# Nanobody variants against a Megasphaera Fic family protein

The target, a Fic family protein from Megasphaera: MMPLEEKITLFHQIWQTLSDFEKNDWREEFRIRFTCDSTSLDGSPLTLLDVKMVLIDGIIPREMRVPDYESVRGHDRAWNFVRGRAKAGIPLTEGLIKDLHRLVVPLAKTAGTYREQAARIRGSQAAFPAGEDIGRLMKDLINRMDRDEISNPLEKAVRLHGEFSKIQPFLSGNGKTARLLTNYTLLERGYPPISIKSSHQEAYFQALEAYVVKGDELPLYQFLKGCMEERLDEFIAMYGKSYRDFFGTSCKEGAP

The starting nanobody, numbered sequentially along its chain: EVQLVESGGGLVKPGGSLRLSCAASGFRSGRLGRFWFRQAPGKEREFVSAIFWFGITNYADSVKGRFTISRDNAKNSLYLQMNSLRAEDTAVYYCVTKRIGPYFDDQYWGQGTLVTVSS

The two are predicted to dock like this:
């Protein structure tokens, strides 16, 4: 089995051989899938087709409720925001996270504002910080992320995701915000983005619970690594022929 | 302003060696892929070699075993050691730097340095 870093390198090598059309097709496919997967994890009933209709075709499915529509649109705007900030190399700040949250929950009166209320997650054994501590905890988290020059991008993304989830800084939208911040961290450092499929939600929530309750980073790391490898393997399978055609008759996986 | 300046090209006999250098300045943040491309007379530009931020390298089949890419991050420099040169290696060689990632389209090309392999 090819190591993750070799798969990532192969992804970038193959990417260089793709046409503008193929690149745009991939970007649009990820945009739709990530929006669908991320909103589904937070309870959206919308299918991949529904999300495509809203984001690409500009069509509102007849049965779509306003909150579901706004969740999809908000997540998409948040994804555009994340890509733009990563492209510009802008560092992670509390302001960035609050701006992102405003996009994620556009209908909420508390959008972009840390909670004052107690937090609770159904089915979780976690105890979350009091509202008065949120500002200090978020500042500390951001400083730790800014100072971390050693962790690889996936390790850093896992830690940001897990620590953010331990704090639960907002009244709602924390899951979507954490997943968007994960991809911000990955993109900033040249890793391909990931999506967590709703079919994997039990494993995801169990891994996140281990992090939040026990401080055990390994389950979440292995889970997100698996999500990344799944998408990388699909990409390599789909486009690996173009890579070989570009560089000659033979190009072995993972280097010479 | 990003600038890439190649050097080290010249005339060499078949079987000889050359070392190309590329000095880079003005880069912004982000992860960078470093590349050599070449363009022979009357042909399209073609990939020669790449080095990525993990240190992983890749080579076109036609140069594998003969060419070695390397870098010096402290000097922001890229190198191509070319051994066992052949007539078909005659081309203008370009230093290329690309931001790595599917949402980054930035790429920067040097002006090129001519390598002529002739008996």
């Amino acid at each position: 089995m090819m190591p993750l870093e070799e798969k990532i390198t192969l992804f970038h090598q193959i990417w260089q051989t793709l046409s503008d059309f193929e690149k745009n097709d991939w970007r649009e496919e990820f945009r739709i899938r990530f929006t669908c997967d991320s909103t589904s994890l937070d309870g959206s009933p919308l299918t991949l087709l529904d999300v495509k209709m809203v984001l690409i075709d500009g069509i509102i499915p007849r049965e779509m409720r306003v909150p579901d529509y706004e969740s999809v649109r908000g997540h998409d705007r948040a994804w555009n925001f994340v890509r733009g900030r990563a492209k510009a190399g802008i560092p992670l700040t509390e302001g960035l996270i609050k701006d992102l949250h405003r996009l994620v929950v556009p209908l909420a009166k508390t959008a972009g504002t840390y909670r004052e209320q107690a937090a609770r997650i159904r089915g979780s054994q976690a105890a979350f910080p009091a509202g008065e501590d949120i500002g200090r905890l978020m500042k500390d988290l951001i400083n730790r992320m800014d100072r971390d020059e050693i962790s690889n991008p996936l390790e850093k993304a896992v830690r940001l995701h897990g620590e953010f989830s331990k704090i639960q800084p907002f009244l709602s939208g924390n899951g979507k915000t954490a997943r968007l911040l994960t991809n911000y961290t990955l993109l900033e450092r040249g890793y391909p983005p990931i999506s967590i499929k709703s079919s994997h939600q039990e494993a995801y929530f169990q891994a996140l619970e281990a992090y939040v309750v026990k401080g055990d980073e390994l389950p979440l790391y292995q889970f997100l690594k698996g999500c990344m490898e799944e998408r990388l393997d699909e990409f390599i399978a789909m486009y690996g022929k173009s890579y070989r055609d570009f560089f000659g008759t033979s190009c072995k996986e993972g280097a010479p | 302003e990003v600038q890439l300046v190649e050097s080290g090209g010249g005339l060499v006999k078949p079987g000889g060696s050359l070392r190309l250098s590329c000095a880079a300045s003005g880069f912004r943040s982000g992860r960078l892929g470093r590349f050599w491309f070449r363009q022979a007379p009357g042909k399209e530009r073609e990939f020669v070699s790449a080095i990525f931020w993990f240190g992983i390298t890749n080579y076109a089949d036609s140069v594998k075993g003969r060419f070695t890419i390397s870098r010096d991050n402290a000097k922001n420099s890229l190198y191509l050691q070319m051994n066992s040169l052949r007539a078909e290696d005659t081309a203008v060689y370009y230093c290329v730097t690309k931001r790595i990632g599917p949402y980054f389209d930035d790429q920067y090309w040097g002006q090129g340095t001519l390598v002529t392999v002739s008996s």

Nothing here was measured; every structure and effect on binding is a prediction.

## CDR3, CDR2 and the target's N-terminal helix

The first candidate carried D105Y in CDR3. The starting design had no reliable pose, so D105's partners were unknown. Predicted binding was reduced. The tyrosine variant could not be placed either, leaving no contacts to explain the result.

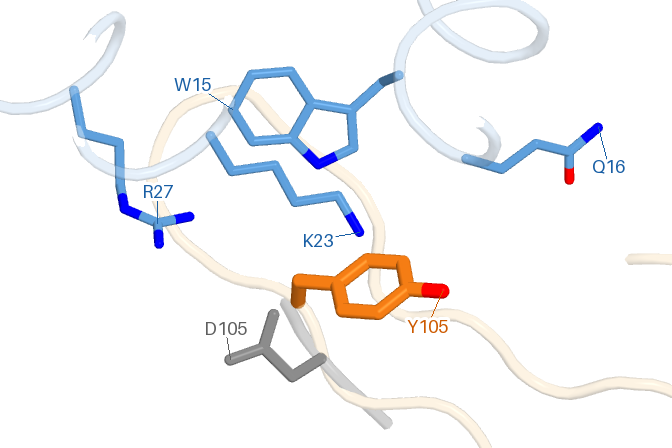
D105Y with target W15, Q16 and R27, showing the old side chain in gray, the new one in orange and target residues in blue. These views use one predicted model apiece and draw its polar contacts as dashes; the discussion ignores those that don't recur across predictions.

F54I changed a CDR2 residue whose contacts were likewise unknown. This candidate was predicted to bind far better and became the incumbent. A defined pose appeared, with I54 against target T9, suggesting that a compact hydrophobic side chain fitted this helix more easily than a phenyl ring.

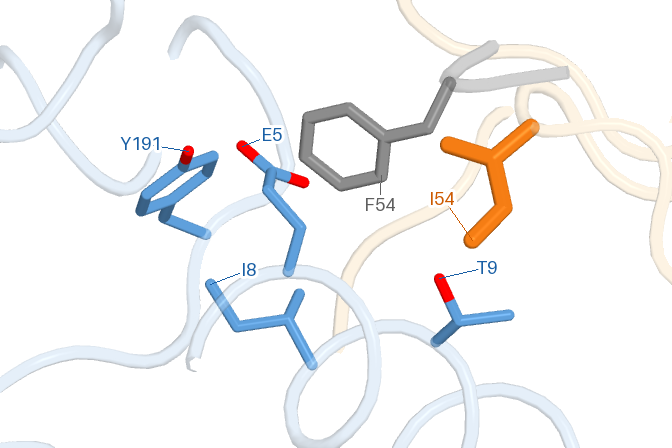
F54I with target E5, I8, T9 and Y191.

G55D+G101S replaced two glycines: G55 in CDR2 had no lasting contact, while G101 in CDR3 grazed target H12, W15 and G190. The predicted effect was negative. D55 found no partner, S101 lost target G190, and the pose shifted, bringing binder F104 onto target A86 and L187. Either loop may have needed glycine's small size or backbone freedom.

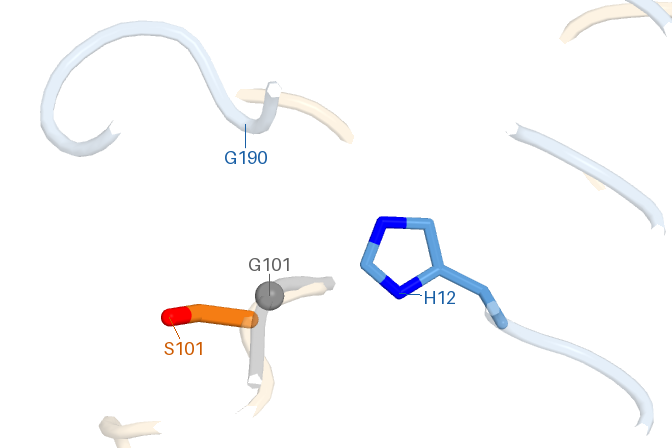
G101S with target H12 and G190.

I56G removed a CDR2 side chain that rested on target T9. By the model, this candidate was far less likely to bind. No dependable pose remained, perhaps because glycine both gave up the packing and loosened the loop.

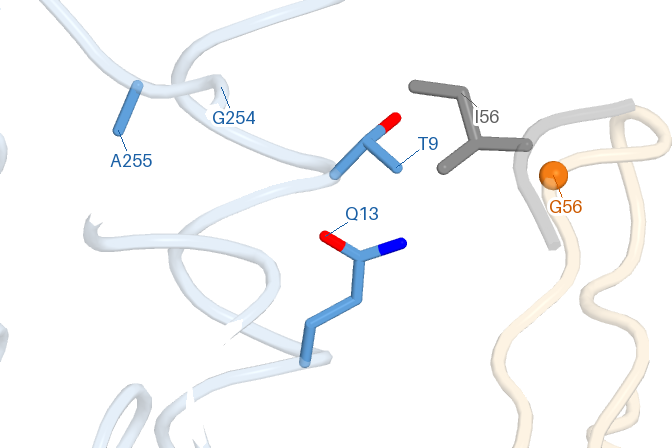
I56G with target T9, Q13, G254 and A255.

W53R+I54N put polar side chains where W53 covered target I8, T9 and H12, and I54 met T9. It was inferior by the score. N54 kept the contact with target T9 and added a hydrogen bond, but R53 sat near the positively charged target R189, and binder N58 lost target Q13 and F247. Repulsion and lost aromatic packing may have outweighed the new bond.

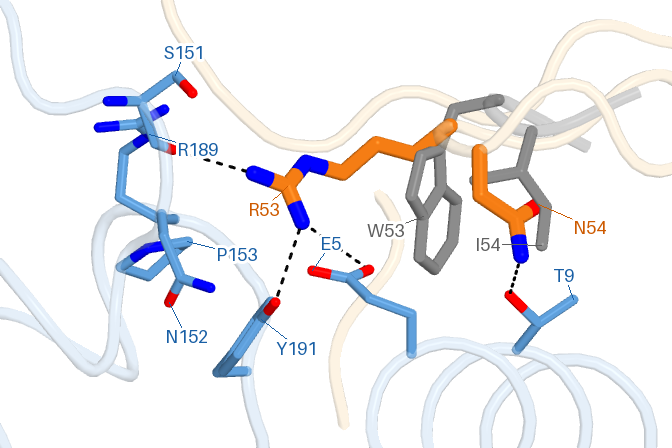
W53R+I54N with target E5, T9, R189 and Y191.

## The aromatic patch and polar contacts

In N58D+Y103W, the original CDR2 asparagine hydrogen-bonded to target Q13 and Y243 and lay against F247. The CDR3 tyrosine nestled among target W26, R27, W79, R83, L187 and P193. Predicted binding was greatly reduced, and the pose became uncertain. Aspartate cannot donate side-chain hydrogen bonds as asparagine does, and tryptophan may have been too bulky; either could have been responsible.

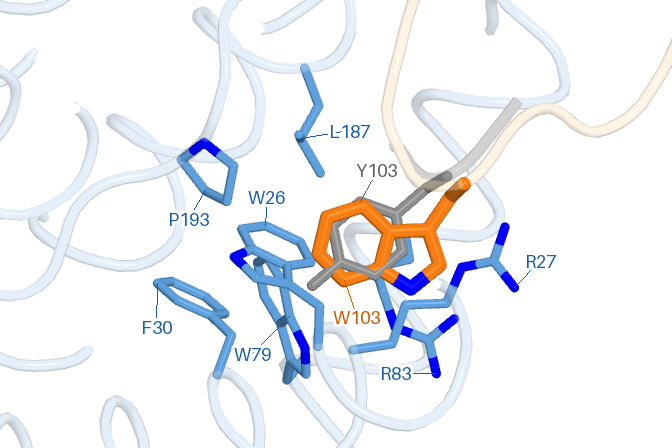
Y103W with target W26, R27, W79, R83 and L187.

R31W+D105N removed two charges. R31 in CDR1 formed a salt bridge with target E5 and touched Y191, while D105 paired with target R27. The candidate was predicted to bind far worse and had no reliable pose. Losing the aspartate was a plausible cause, consistent with D105Y, although the bulk of W31 could also have mattered.

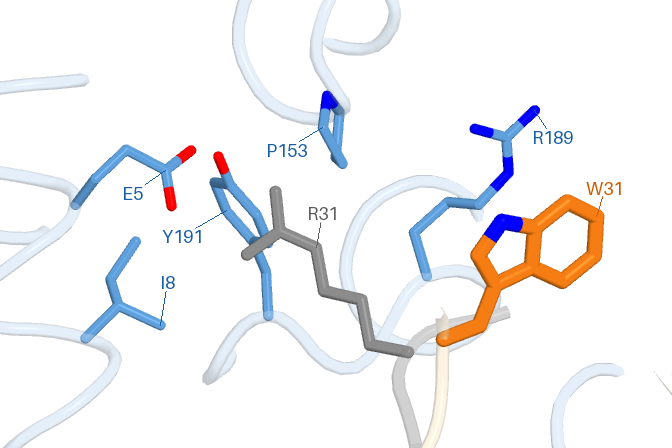
R31W laid onto the incumbent's pose, with target E5, R189 and Y191.

F52H altered a CDR2 ring lying across target T9, H12 and Q13. The model rated it less likely to bind. H52 still met target T9 and hydrogen-bonded to H12, but left Q13. Binder R31 also lost its salt bridge and approached the like-charged target R189. A smaller, more polar ring probably covered this helix less well.

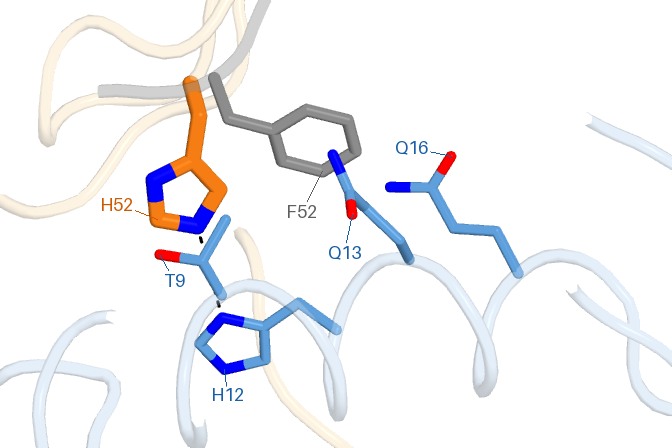
F52H with target T9, H12, Q13 and Q16.

K98T+G101K changed CDR3, where K98 hydrogen-bonded to target Q16 and G101 brushed target H12, W15 and G190. The predicted effect was strongly negative. The nanobody could not be placed with confidence; threonine may have been too short to reach target Q16, or lysine too large for the glycine's space.

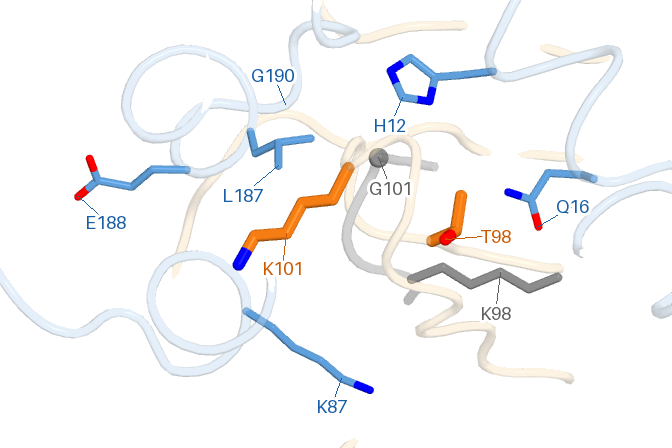
K98T+G101K with target H12, Q16, E188 and G190.

K98P replaced the same partner of target Q16, this time alone. It was far inferior by the score, with no settled pose. Both mutations of K98 removed its amine, suggesting that the hydrogen bond mattered, though proline could also have distorted the base of CDR3.

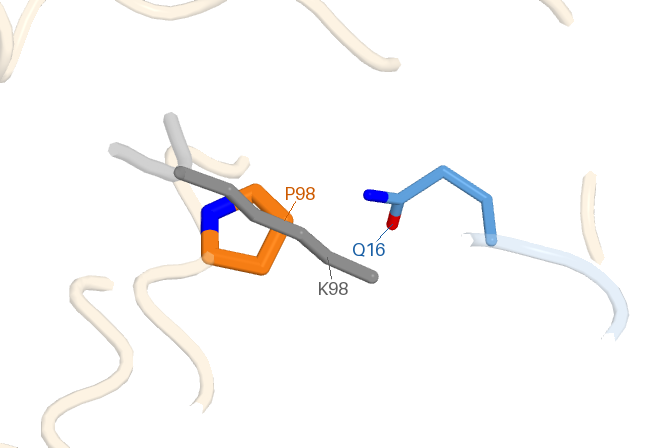
K98P laid onto the incumbent's pose, with target Q16.

T57M+Y103R changed a CDR2 threonine that skimmed target Q13, along with the tyrosine seated by target W26, R27, W79 and R83. Predicted binding was sharply reduced, and no trustworthy pose emerged. An arginine beside target R27 and R83 would plausibly be repelled, but methionine's contribution could not be separated.

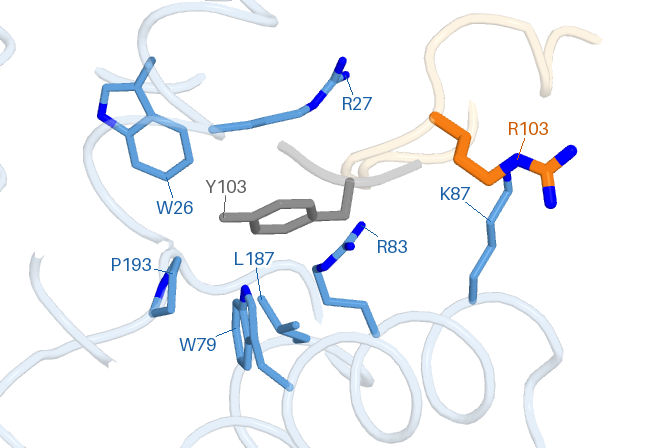
Y103R laid onto the incumbent's pose, with target W26, R27, W79 and R83.

## The tip of CDR3

P102V replaced a proline that sat against target F11, W15 and W26, its backbone hydrogen-bonded to target R27. Predicted binding was improved, and V102 joined I54 in the incumbent. Valine kept the same partners, while binder Y103 lost target W26 and P193. The contacts did not explain the gain; release from proline's backbone constraint was one possibility.

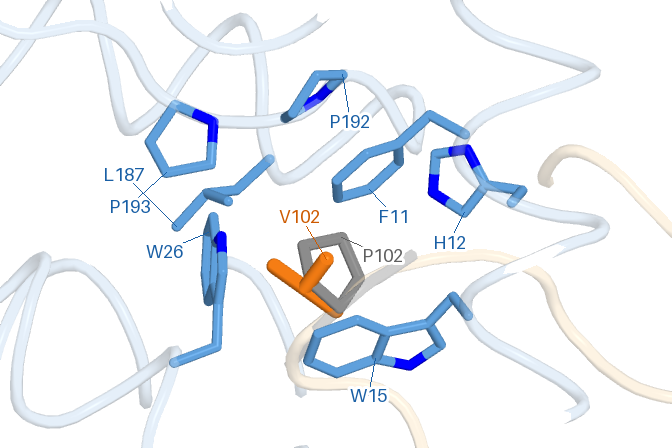
P102V with target F11, W15 and W26.

F104Y added a hydroxyl to a ring leaning on target K87. This candidate was predicted to bind much worse. Y104 nevertheless touched target A86 and K87 and hydrogen-bonded to the backbone of L187 and G190. Among other rearrangements, binder F35 and F52 lost target Q16 and T9, respectively, and binder R31 lost its hydrogen bond to target R189. Accommodating the hydroxyl may have pulled the other loops out of place.

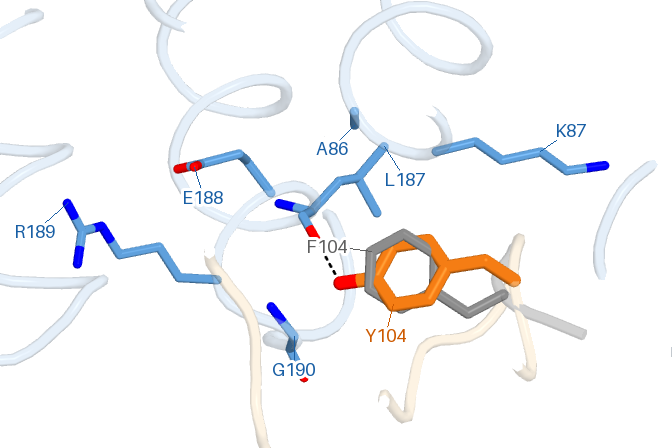
F104Y with target A86, K87, L187 and G190.

## CDR1 and the flanks of CDR2

L32Y+F52W enlarged L32 in CDR1, which had no persistent contact, and F52, which now lay on target T9, Q13 and Q16. The predicted effect was strongly positive, and both mutations were carried forward. Y32 still had no steady partner, W52 covered target T9, H12 and Q13, and binder R99 gained contacts with target A86 and K87. Better coverage by a larger ring would fit the F52H result, but Y32 might also have helped by shaping the loops.

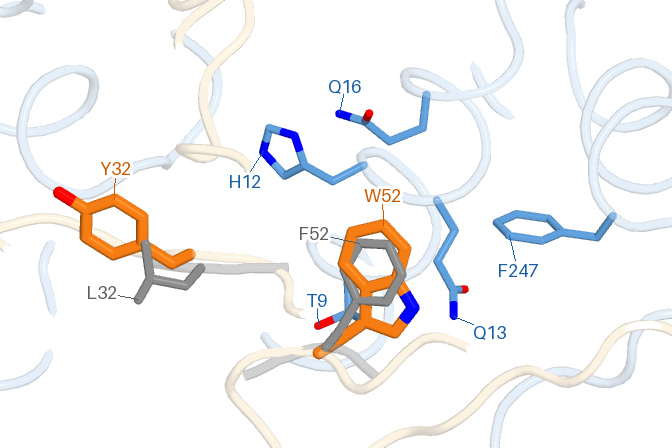
L32Y+F52W with target T9, H12, Q13, Q16 and F247.

R31I+Y59R moved a positive charge from CDR1 to CDR2. R31 paired with target E5, touched P153, R189 and Y191, and hydrogen-bonded to the R189 backbone; binder Y59 only grazed target F247 and C251. The candidate was superior by the score and became the incumbent.

I31 settled against target R189 and G190. R59 made a backbone-to-backbone hydrogen bond with target F247, bonded to the T249 backbone and touched C251. Binder I51 and G55 gained target E253, and binder I56 gained target S250, although W53 lost a hydrogen bond to target E5. The benefit may have come from engaging the target's C-terminal tail, removing a like charge beside its R189, or both.

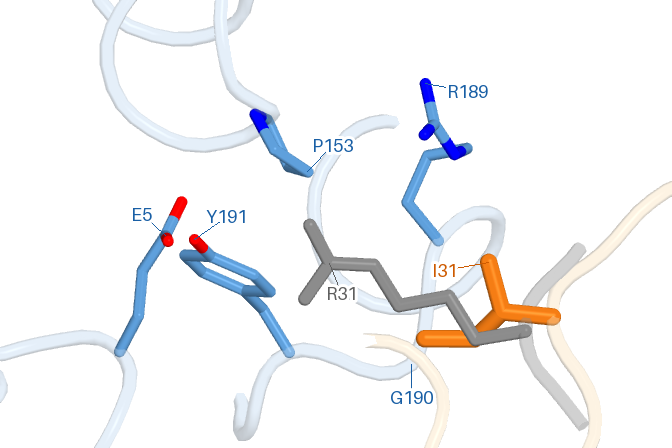
R31I with target E5, R189, G190 and Y191.

## The interface as a whole

The best design overall carried R31I+L32Y+F52W+F54I+Y59R+P102V. It had a confidently modelled interface and was predicted to bind far better than the start.

Its sequence: EVQLVESGGGLVKPGGSLRLSCAASGFRSGIYGRFWFRQAPGKEREFVSAIWWIGITNRADSVKGRFTISRDNAKNSLYLQMNSLRAEDTAVYYCVTKRIGVYFDDQYWGQGTLVTVSS

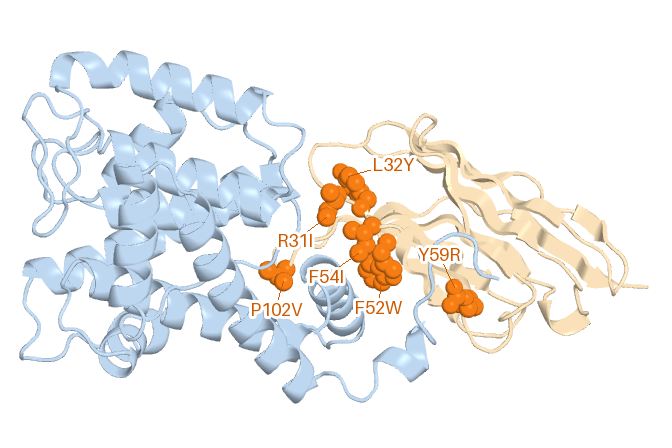
The final complex, with the target pale blue, the nanobody pale orange and side chains that differ from the start as orange spheres.

The predictions favored hydrophobic coverage of the target's N-terminal helix, with large aromatics at binder positions 52 and 53 and isoleucines at 54 and 56. Beside these, binder G55, T57, N58 and R59 hydrogen-bonded to the backbone of the target's C-terminal stretch. In CDR3, they favored valine at 102 against the target's aromatic patch, tyrosine at 103 and phenylalanine at 104, flanked by K98 reaching target Q16 and D105 pairing with target R27.

Single mutations argued against phenylalanine at 54, histidine at 52, glycine at 56, proline at 98 and tyrosine at 104 or 105. Paired mutations suggested, less firmly, keeping G101 and Y103 and avoiding positive charges beside the target's arginines. Extra hydrogen bonds were not favored when they came at the cost of packing on the N-terminal helix.